Mutating an antibody against a MoaD/ThiS family protein

The starting design is an antibody Fv modelled against a MoaD/ThiS family protein from Bacillota.

Target sequence: MKVKFFALLREITGLKETDAFQGATVRELLESLCAKYGRRLEEWVFAPREAQGPRSLSGNVIILVNGRAIEHLAGLETPLKKTDEVAIFPKLAGG

Starting design: VH: EVQLLESGGGLVQPGGSLRLSCAASGFTLSYYLMMWVRQAPGKGLEWVSSITPSGSVIFYADTVKGRFTISRDNSKNTLYLQMNSLRAEDTAVYYCARESDSSPESFGYWGQGTLVTVSS VL: QSALTQPASVSGSPGQSITISCTGTSSDIGGYVDISWYQQHPGKAPKLMIYDDSKRPSGVSNRFSGSKSGNTASLTISGLQAEDEADYYCSSSESIGTPVFGTGTKVTVL

Structure prediction before any mutation:
Amino acid sequence: MKVKFFALLREITGLKETDAFQGATVRELLESLCAKYGRRLEEWVFAPREAQGPRSLSGNVIILVNGRAIEHLAGLETPLKKTDEVAIFPKLAGG
Amino acid sequence: EVQLLESGGGLVQPGGSLRLSCAASGFTLSYYLMMWVRQAPGKGLEWVSSITPSGSVIFYADTVKGRFTISRDNSKNTLYLQMNSLRAEDTAVYYCARESDSSPESFGYWGQGTLVTVSS
Amino acid sequence: QSALTQPASVSGSPGQSITISCTGTSSDIGGYVDISWYQQHPGKAPKLMIYDDSKRPSGVSNRFSGSKSGNTASLTISGLQAEDEADYYCSSSESIGTPVFGTGTKVTVL
């Protein structure tokens, strides 16, 4: 699948895009990306846990699958196909 | 409460195999980064292997790569370490550990360890 | 795996402050790398004392403090007590899932 990075995420990864990563869900894809790019990326994409449970998406990023925000899909559990395009943006005007 | 309980250690000859288990309670194992860490008698801590929450990424220390296999059974909430082709230098107490809730790069929960002795 | 270098031993008298150093390269201890500290009493599992360079988990005494400057992290134990006699390990977490542990320091209370 194709993964695109925007703004300061290009600085963290050193890439505008890559097809070197896979995952059956958005969560699996992000885990693979964080394994490569370390804490610098991890802090952008995953929120700290407030309670026991799976990590939540950070409030500091927007993730699109084929142009649709994952909040309107199944969130981090959104299924991915090899032909999908995943775009990752930082939020510039956080709340 | 979060608990980790290792088992499966013992005395084994060089070239032998053991399977370690880490039974988890008080949390869902597959939501957390889990690892194995070992400590030879009188020596320091040495990271051995890790598995990500989804299970999609697995890491091994160079000293065990090709001989050890980390795995888990989510239905039993149990982490495993299959150790093959054991050597005298694998003699150690083996701990399983879970990442902290607020800091994924620290390990706030540890079992009490299980002793593996590799001796001819 | 490179190890983080710690002094083999540090000693102090009850009530004193001691500092344990943990030294690596900039890639081991630099600005995006969090340092953790673990205490281990004989025959016991390690216990997390400091995470994210300077934060204490719930239940850890404020006598324990962590800091980081350049390529060196430090654990300071103030008001040294007999129960502080243990082994101490730093750990670096530049790569998620592949931590590096320090060589360890035995603390002796005189």

Residues are numbered sequentially along each chain, not by an antibody scheme. The heavy chain's CDR-H1 lies along a target loop carrying Arg49, Gln52, Gly53 and Pro54, and heavy Glu99 in CDR-H3 forms a salt bridge with that arginine. CDR-H2 rests on the target's helical Glu28, Glu31, Ser32 and Ala35. The light chain covers the area around target Arg39, Arg40, Glu42 and Glu43.

All structures and binding outcomes here are computed, not measured. Each variant is made from the best design so far, called the parent sequence.

1. Q: Heavy Phe27 in CDR-H1 only grazes target Gln52. For predicted binding, is mutating phenylalanine 27 to tyrosine an improvement or a regression over the parent sequence? A: A large regression. No reliable bound structure emerges. So faint a contact does not explain the loss, though the added hydroxyl may disturb the loop's own packing.

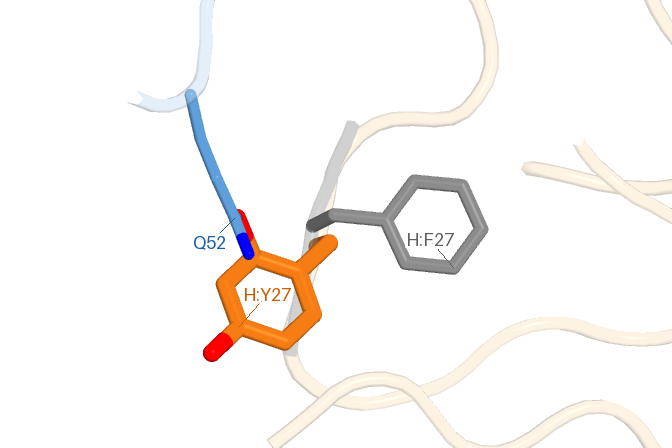
Heavy phenylalanine 27 to tyrosine beside target Gln52, with the old side chain gray, the new one orange and the target blue. The close-ups each come from a single predicted structure, whose polar contacts are dashed; only those that persist from model to model count as bonds in the text.

2. Q: Heavy Tyr32 in CDR-H1 lies against target Arg49 and hydrogen-bonds to the Gly53 backbone. In CDR-H2, heavy Gly55 skims target Glu31, while heavy Ser56 hydrogen-bonds to it and touches Glu28. Is combining tyrosine 32 to alanine, glycine 55 to serine and serine 56 to arginine an upgrade? A: No, it is a steep predicted downgrade. The antibody cannot be placed with confidence, and the three effects cannot be separated.

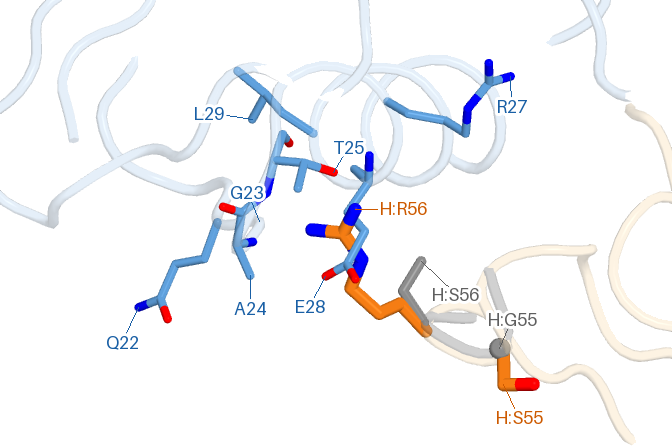
Heavy serine 56 to arginine and glycine 55 to serine, overlaid on the parent's pose, with target Gln22 to Thr25 and Arg27 to Leu29.

3. Q: Heavy tyrosine 32 to leucine, alone, replaces the ring that meets target Arg49 and Gly53. Does binding improve over the parent sequence? A: No, predicted binding declines sharply. The new contacts are uncertain. Leucine is hydrophobic but lacks both a flat ring to lay against arginine and a hydroxyl for the backbone, which probably matters.

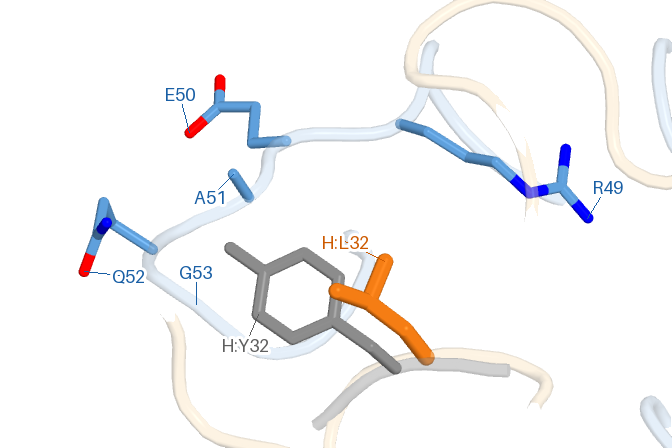
Heavy tyrosine 32 to leucine, with target Arg49 to Gly53.

4. Q: Heavy tyrosine 32 to glutamine swaps the same partner of target Arg49 and Gly53 for an amide. Would this variant bind less well? A: Yes, far less well in the prediction, which yields no dependable complex. Glutamine can donate hydrogen bonds, so polarity alone seems insufficient here.

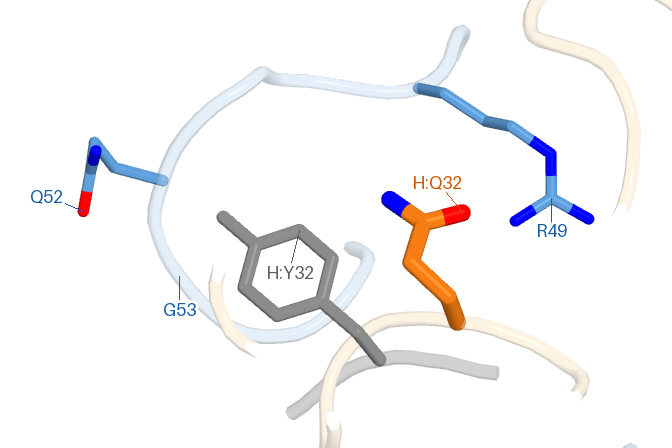
Heavy tyrosine 32 to glutamine, with target Arg49, Gln52 and Gly53.

5. Q: Heavy Pro53 in CDR-H2 sits against target Glu31. Is proline 53 to arginine an improvement or a regression? A: A large predicted regression, with no settled binding position. Although arginine could pair with glutamate, the loop may depend on proline's compact, rigid shape.

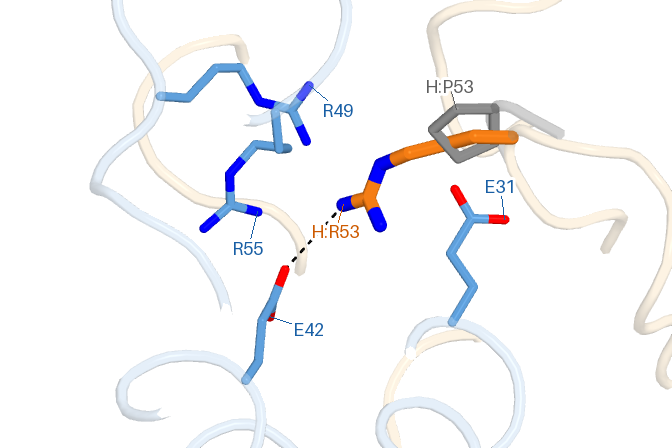
Heavy proline 53 to arginine, with target Glu31, Glu42, Arg49 and Arg55.

6. Q: Is heavy tyrosine 32 to threonine, again at the contact with target Arg49 and Gly53, an upgrade? A: No, it is a severe computed downgrade, and the bound arrangement is unresolved. Threonine keeps a hydroxyl but is probably too short to deliver it. Together with leucine and glutamine, it suggests that tyrosine's ring and reach matter.

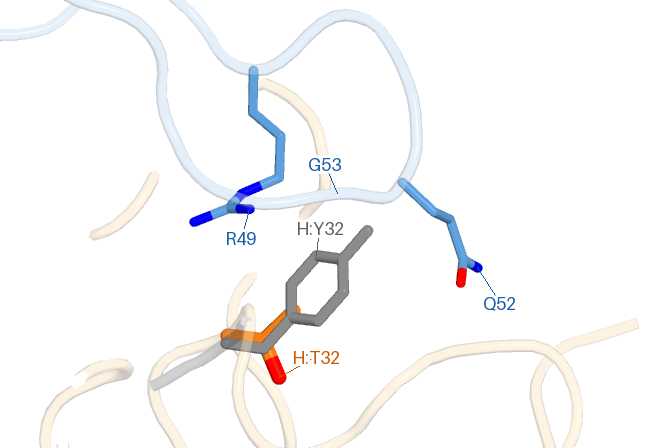
Heavy tyrosine 32 to threonine, with target Arg49, Gln52 and Gly53.

7. Q: Heavy Thr52 in CDR-H2 hydrogen-bonds to target Glu31. Does threonine 52 to serine improve binding? A: Yes, predicted binding improves, and this variant becomes the parent sequence. Serine keeps the bond. Heavy Val57 trades contact with target Ala35 for Glu31, and heavy Ser56 loses its bond to Glu31. Removing a methyl group may let the loop settle more comfortably against the helix.

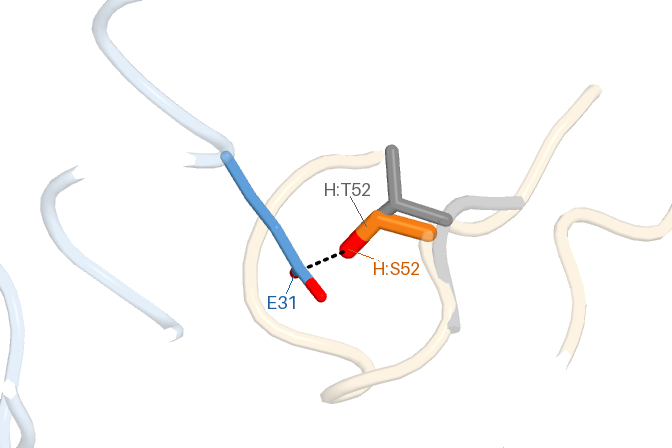
Heavy threonine 52 to serine, with target Glu31.

8. Q: Would heavy phenylalanine 27 to leucine, at the CDR-H1 position that brushes target Gln52, bind less well than the parent sequence? A: Yes, it is predicted to bind far less well, and no trustworthy structure results. Since tyrosine also fares badly, phenylalanine's exact shape may support the loop.

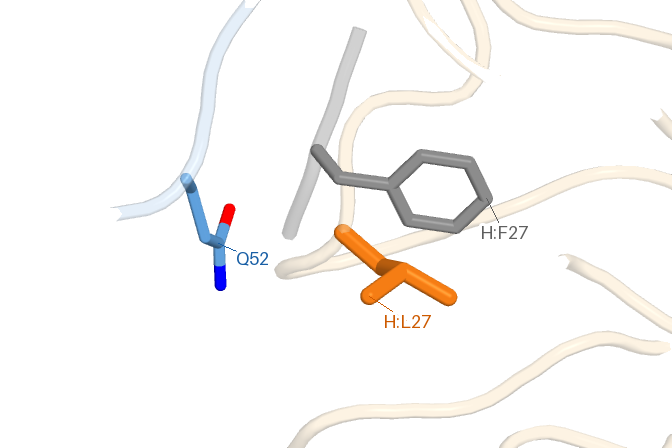
Heavy phenylalanine 27 to leucine, overlaid on the parent's pose, with target Gln52.

9. Q: In CDR-H3, heavy Asp101 grazes target Arg49 and Gln52, and heavy Ser106 makes no lasting target contact. Light Asp34 in CDR-L1 forms a salt bridge with target Arg39 but lies near the similarly charged Glu43. Is combining heavy aspartate 101 to asparagine, heavy serine 106 to alanine and light aspartate 34 to tyrosine an improvement or a regression? A: A predicted improvement, and all three are carried forward. Light Tyr34 lies against target Arg39 and Glu43, hydrogen-bonding to the latter. Heavy Asn101 rests on target Arg49, while heavy Ala106 stays out of steady contact. Heavy Ser103 gains a hydrogen bond to target Arg39, heavy Pro104 presses against that arginine, and heavy Ser56 regains its bond to target Glu31. Less charge repulsion and closer packing plausibly help, but no single mutation can be credited.

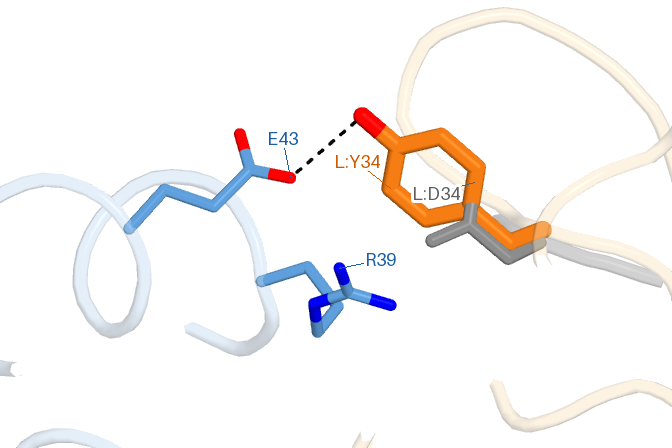
Light aspartate 34 to tyrosine, with target Arg39 and Glu43.

10. Q: Heavy Ser52 and Ser54 hydrogen-bond to target Glu31, with Ser54 also touching target Glu28, and heavy Asn101 meets target Arg49. Is combining serine 52 to lysine, serine 54 to histidine and asparagine 101 to arginine an upgrade? A: No, it is a major predicted downgrade, with no convincing placement. Larger residues may crowd target Glu31, or the new arginine may repel target Arg49; this variant cannot distinguish the causes.

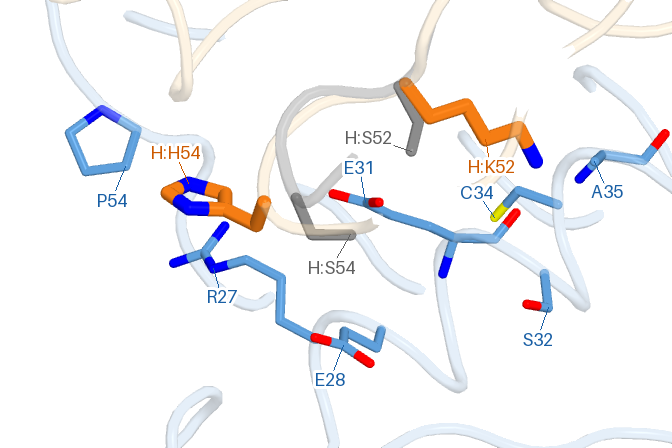
Heavy serine 54 to histidine and serine 52 to lysine, overlaid on the parent's pose, with target residues including Glu28, Glu31 and Ala35.

11. Q: Light Asp52 in CDR-L2 forms a salt bridge with target Arg39. Does aspartate 52 to tyrosine improve binding? A: No, modelled binding declines greatly. Tyrosine hardly reaches the arginine, heavy Ser103 and Pro104 lose their contacts with it, and heavy Ser56 loses its bond to target Glu31. The aspartate's charge probably holds Arg39 in place for CDR-H3.

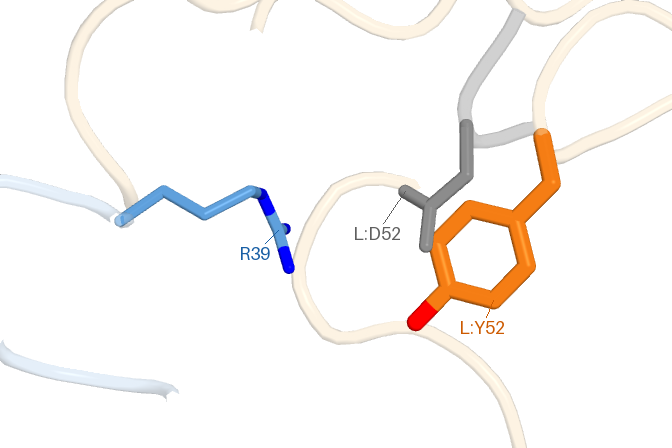
Light aspartate 52 to tyrosine, with target Arg39.

12. Q: Heavy Phe27 skims target Gln52, heavy Pro53 touches target Glu31, and heavy Glu105 in CDR-H3 lies against target Arg39 in a salt bridge. Would a variant with phenylalanine 27 to leucine, proline 53 to asparagine and glutamate 105 to tyrosine bind less well? A: Yes, far less well by prediction, and its contacts cannot be read reliably. The leucine is damaging alone and may suffice to explain this, leaving the other two effects unknown.

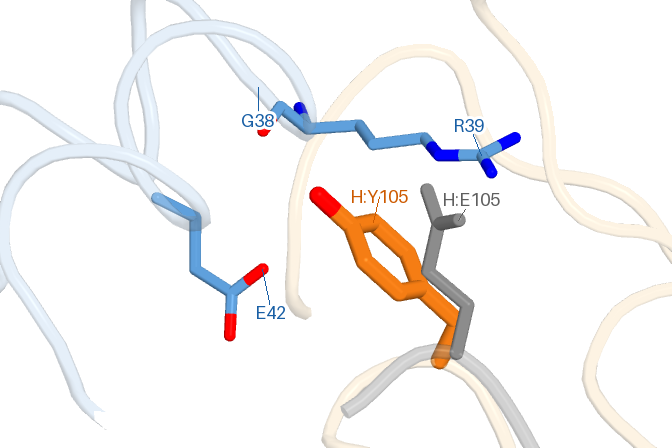
Heavy glutamate 105 to tyrosine, with target Gly38, Arg39 and Glu42.

13. Q: Heavy glutamate 105 to serine changes only that CDR-H3 salt-bridge partner of target Arg39. Is it an improvement or a regression? A: A predicted improvement, and it joins the parent sequence. Serine hydrogen-bonds to the arginine. With light Asp52 already supplying a countercharge, a small neutral partner may fit better than a second acid.

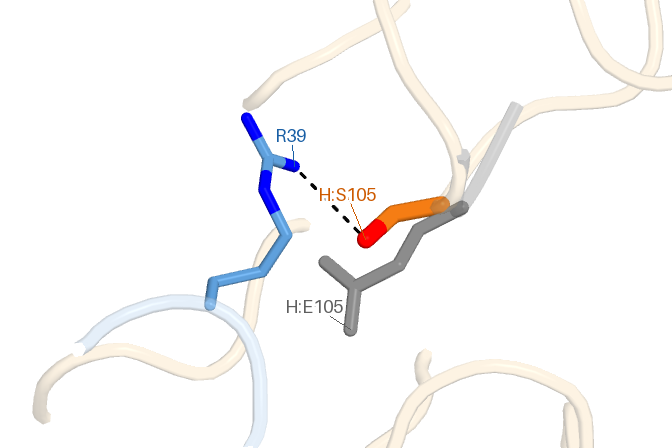
Heavy glutamate 105 to serine, with target Arg39.

14. Q: Heavy Tyr31 in CDR-H1 rests on target Gly53 and Pro54, and its backbone hydrogen-bonds to target Arg49. Is tyrosine 31 to asparagine an upgrade? A: No, it is a sideways move in predicted binding, and the parent sequence keeps tyrosine. Asparagine makes the same contacts, suggesting that they do not need an aromatic ring.

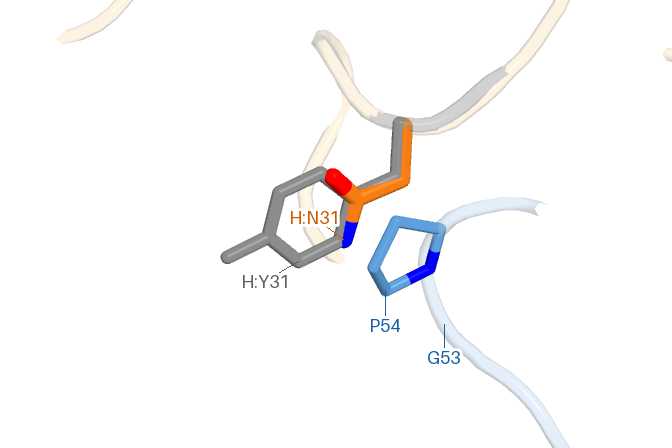
Heavy tyrosine 31 to asparagine, with target Gly53 and Pro54.

15. Q: Heavy Ser105 hydrogen-bonds to target Arg39. Does serine 105 to glycine improve binding? A: No, predicted binding declines. Glycine scarcely meets the arginine. The lost bond, and perhaps a looser loop, suggest that smallness alone is not enough.

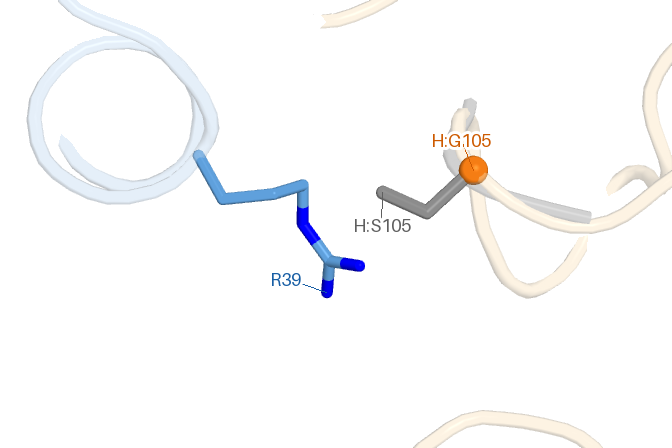
Heavy serine 105 to glycine, with target Arg39.

16. Q: Heavy Ser52 hydrogen-bonds to target Glu31. Would the serine 52 to arginine variant bind less well? A: Yes, it is expected to bind far less well. Arginine lies against target Glu31 without that bond and forms a salt bridge with target Glu42. Heavy Ser56 exchanges packing for a hydrogen bond at target Glu28, and light Ser95 bonds to the target's Ala35 backbone. However, hydrogen bonds from heavy Arg98 to target Gln52 and from light Tyr34 to target Glu43 disappear. The long side chain probably shifts the wider interface, costing more than its salt bridge returns.

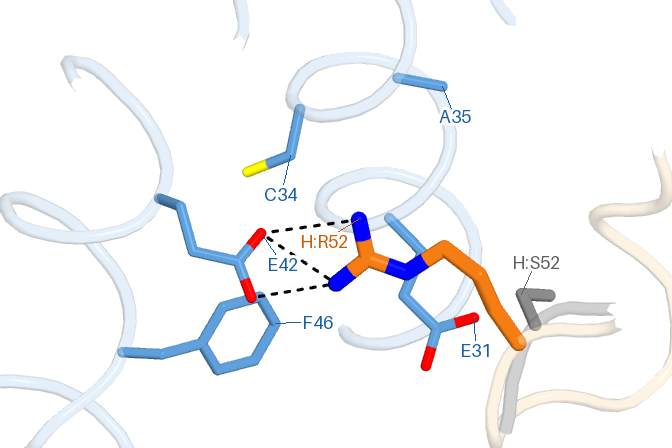
Heavy serine 52 to arginine, with target Glu31, Cys34, Ala35, Glu42 and Phe46.

The best design comes from variant 13 and is predicted to bind far better than the start, with a confidently modelled interface. It carries heavy threonine 52 to serine, aspartate 101 to asparagine, glutamate 105 to serine and serine 106 to alanine, plus light aspartate 34 to tyrosine.

Final design: VH: EVQLLESGGGLVQPGGSLRLSCAASGFTLSYYLMMWVRQAPGKGLEWVSSISPSGSVIFYADTVKGRFTISRDNSKNTLYLQMNSLRAEDTAVYYCARESNSSPSAFGYWGQGTLVTVSS VL: QSALTQPASVSGSPGQSITISCTGTSSDIGGYVYISWYQQHPGKAPKLMIYDDSKRPSGVSNRFSGSKSGNTASLTISGLQAEDEADYYCSSSESIGTPVFGTGTKVTVL

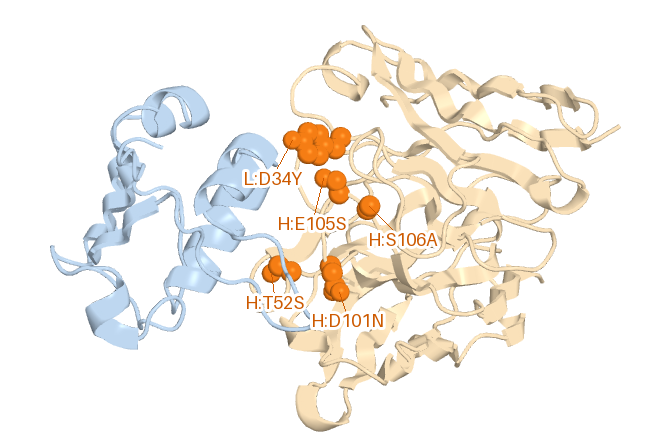
The whole final complex, with the target pale blue, the antibody pale orange and side chains that differ from the start as orange spheres.

The predictions favor a binder that holds three target sites. At target Glu31, they favor small hydroxyl side chains at heavy 52 and 54, with proline between them. At the target's Arg49 loop, they favor heavy Tyr32, accompanied by heavy Glu99 and Asn101 and apparently supported by heavy Phe27, while heavy 31 accepts tyrosine or asparagine. At target Arg39, they favor an acid at light 52 among neutral partners: heavy Ser103, Pro104 and Ser105, and light Tyr34, which also reaches target Glu43. They discourage long basic side chains at heavy 52 or 53 despite the nearby target acids, glycine at heavy 105, and replacing heavy Phe27, heavy Tyr32 or light Asp52.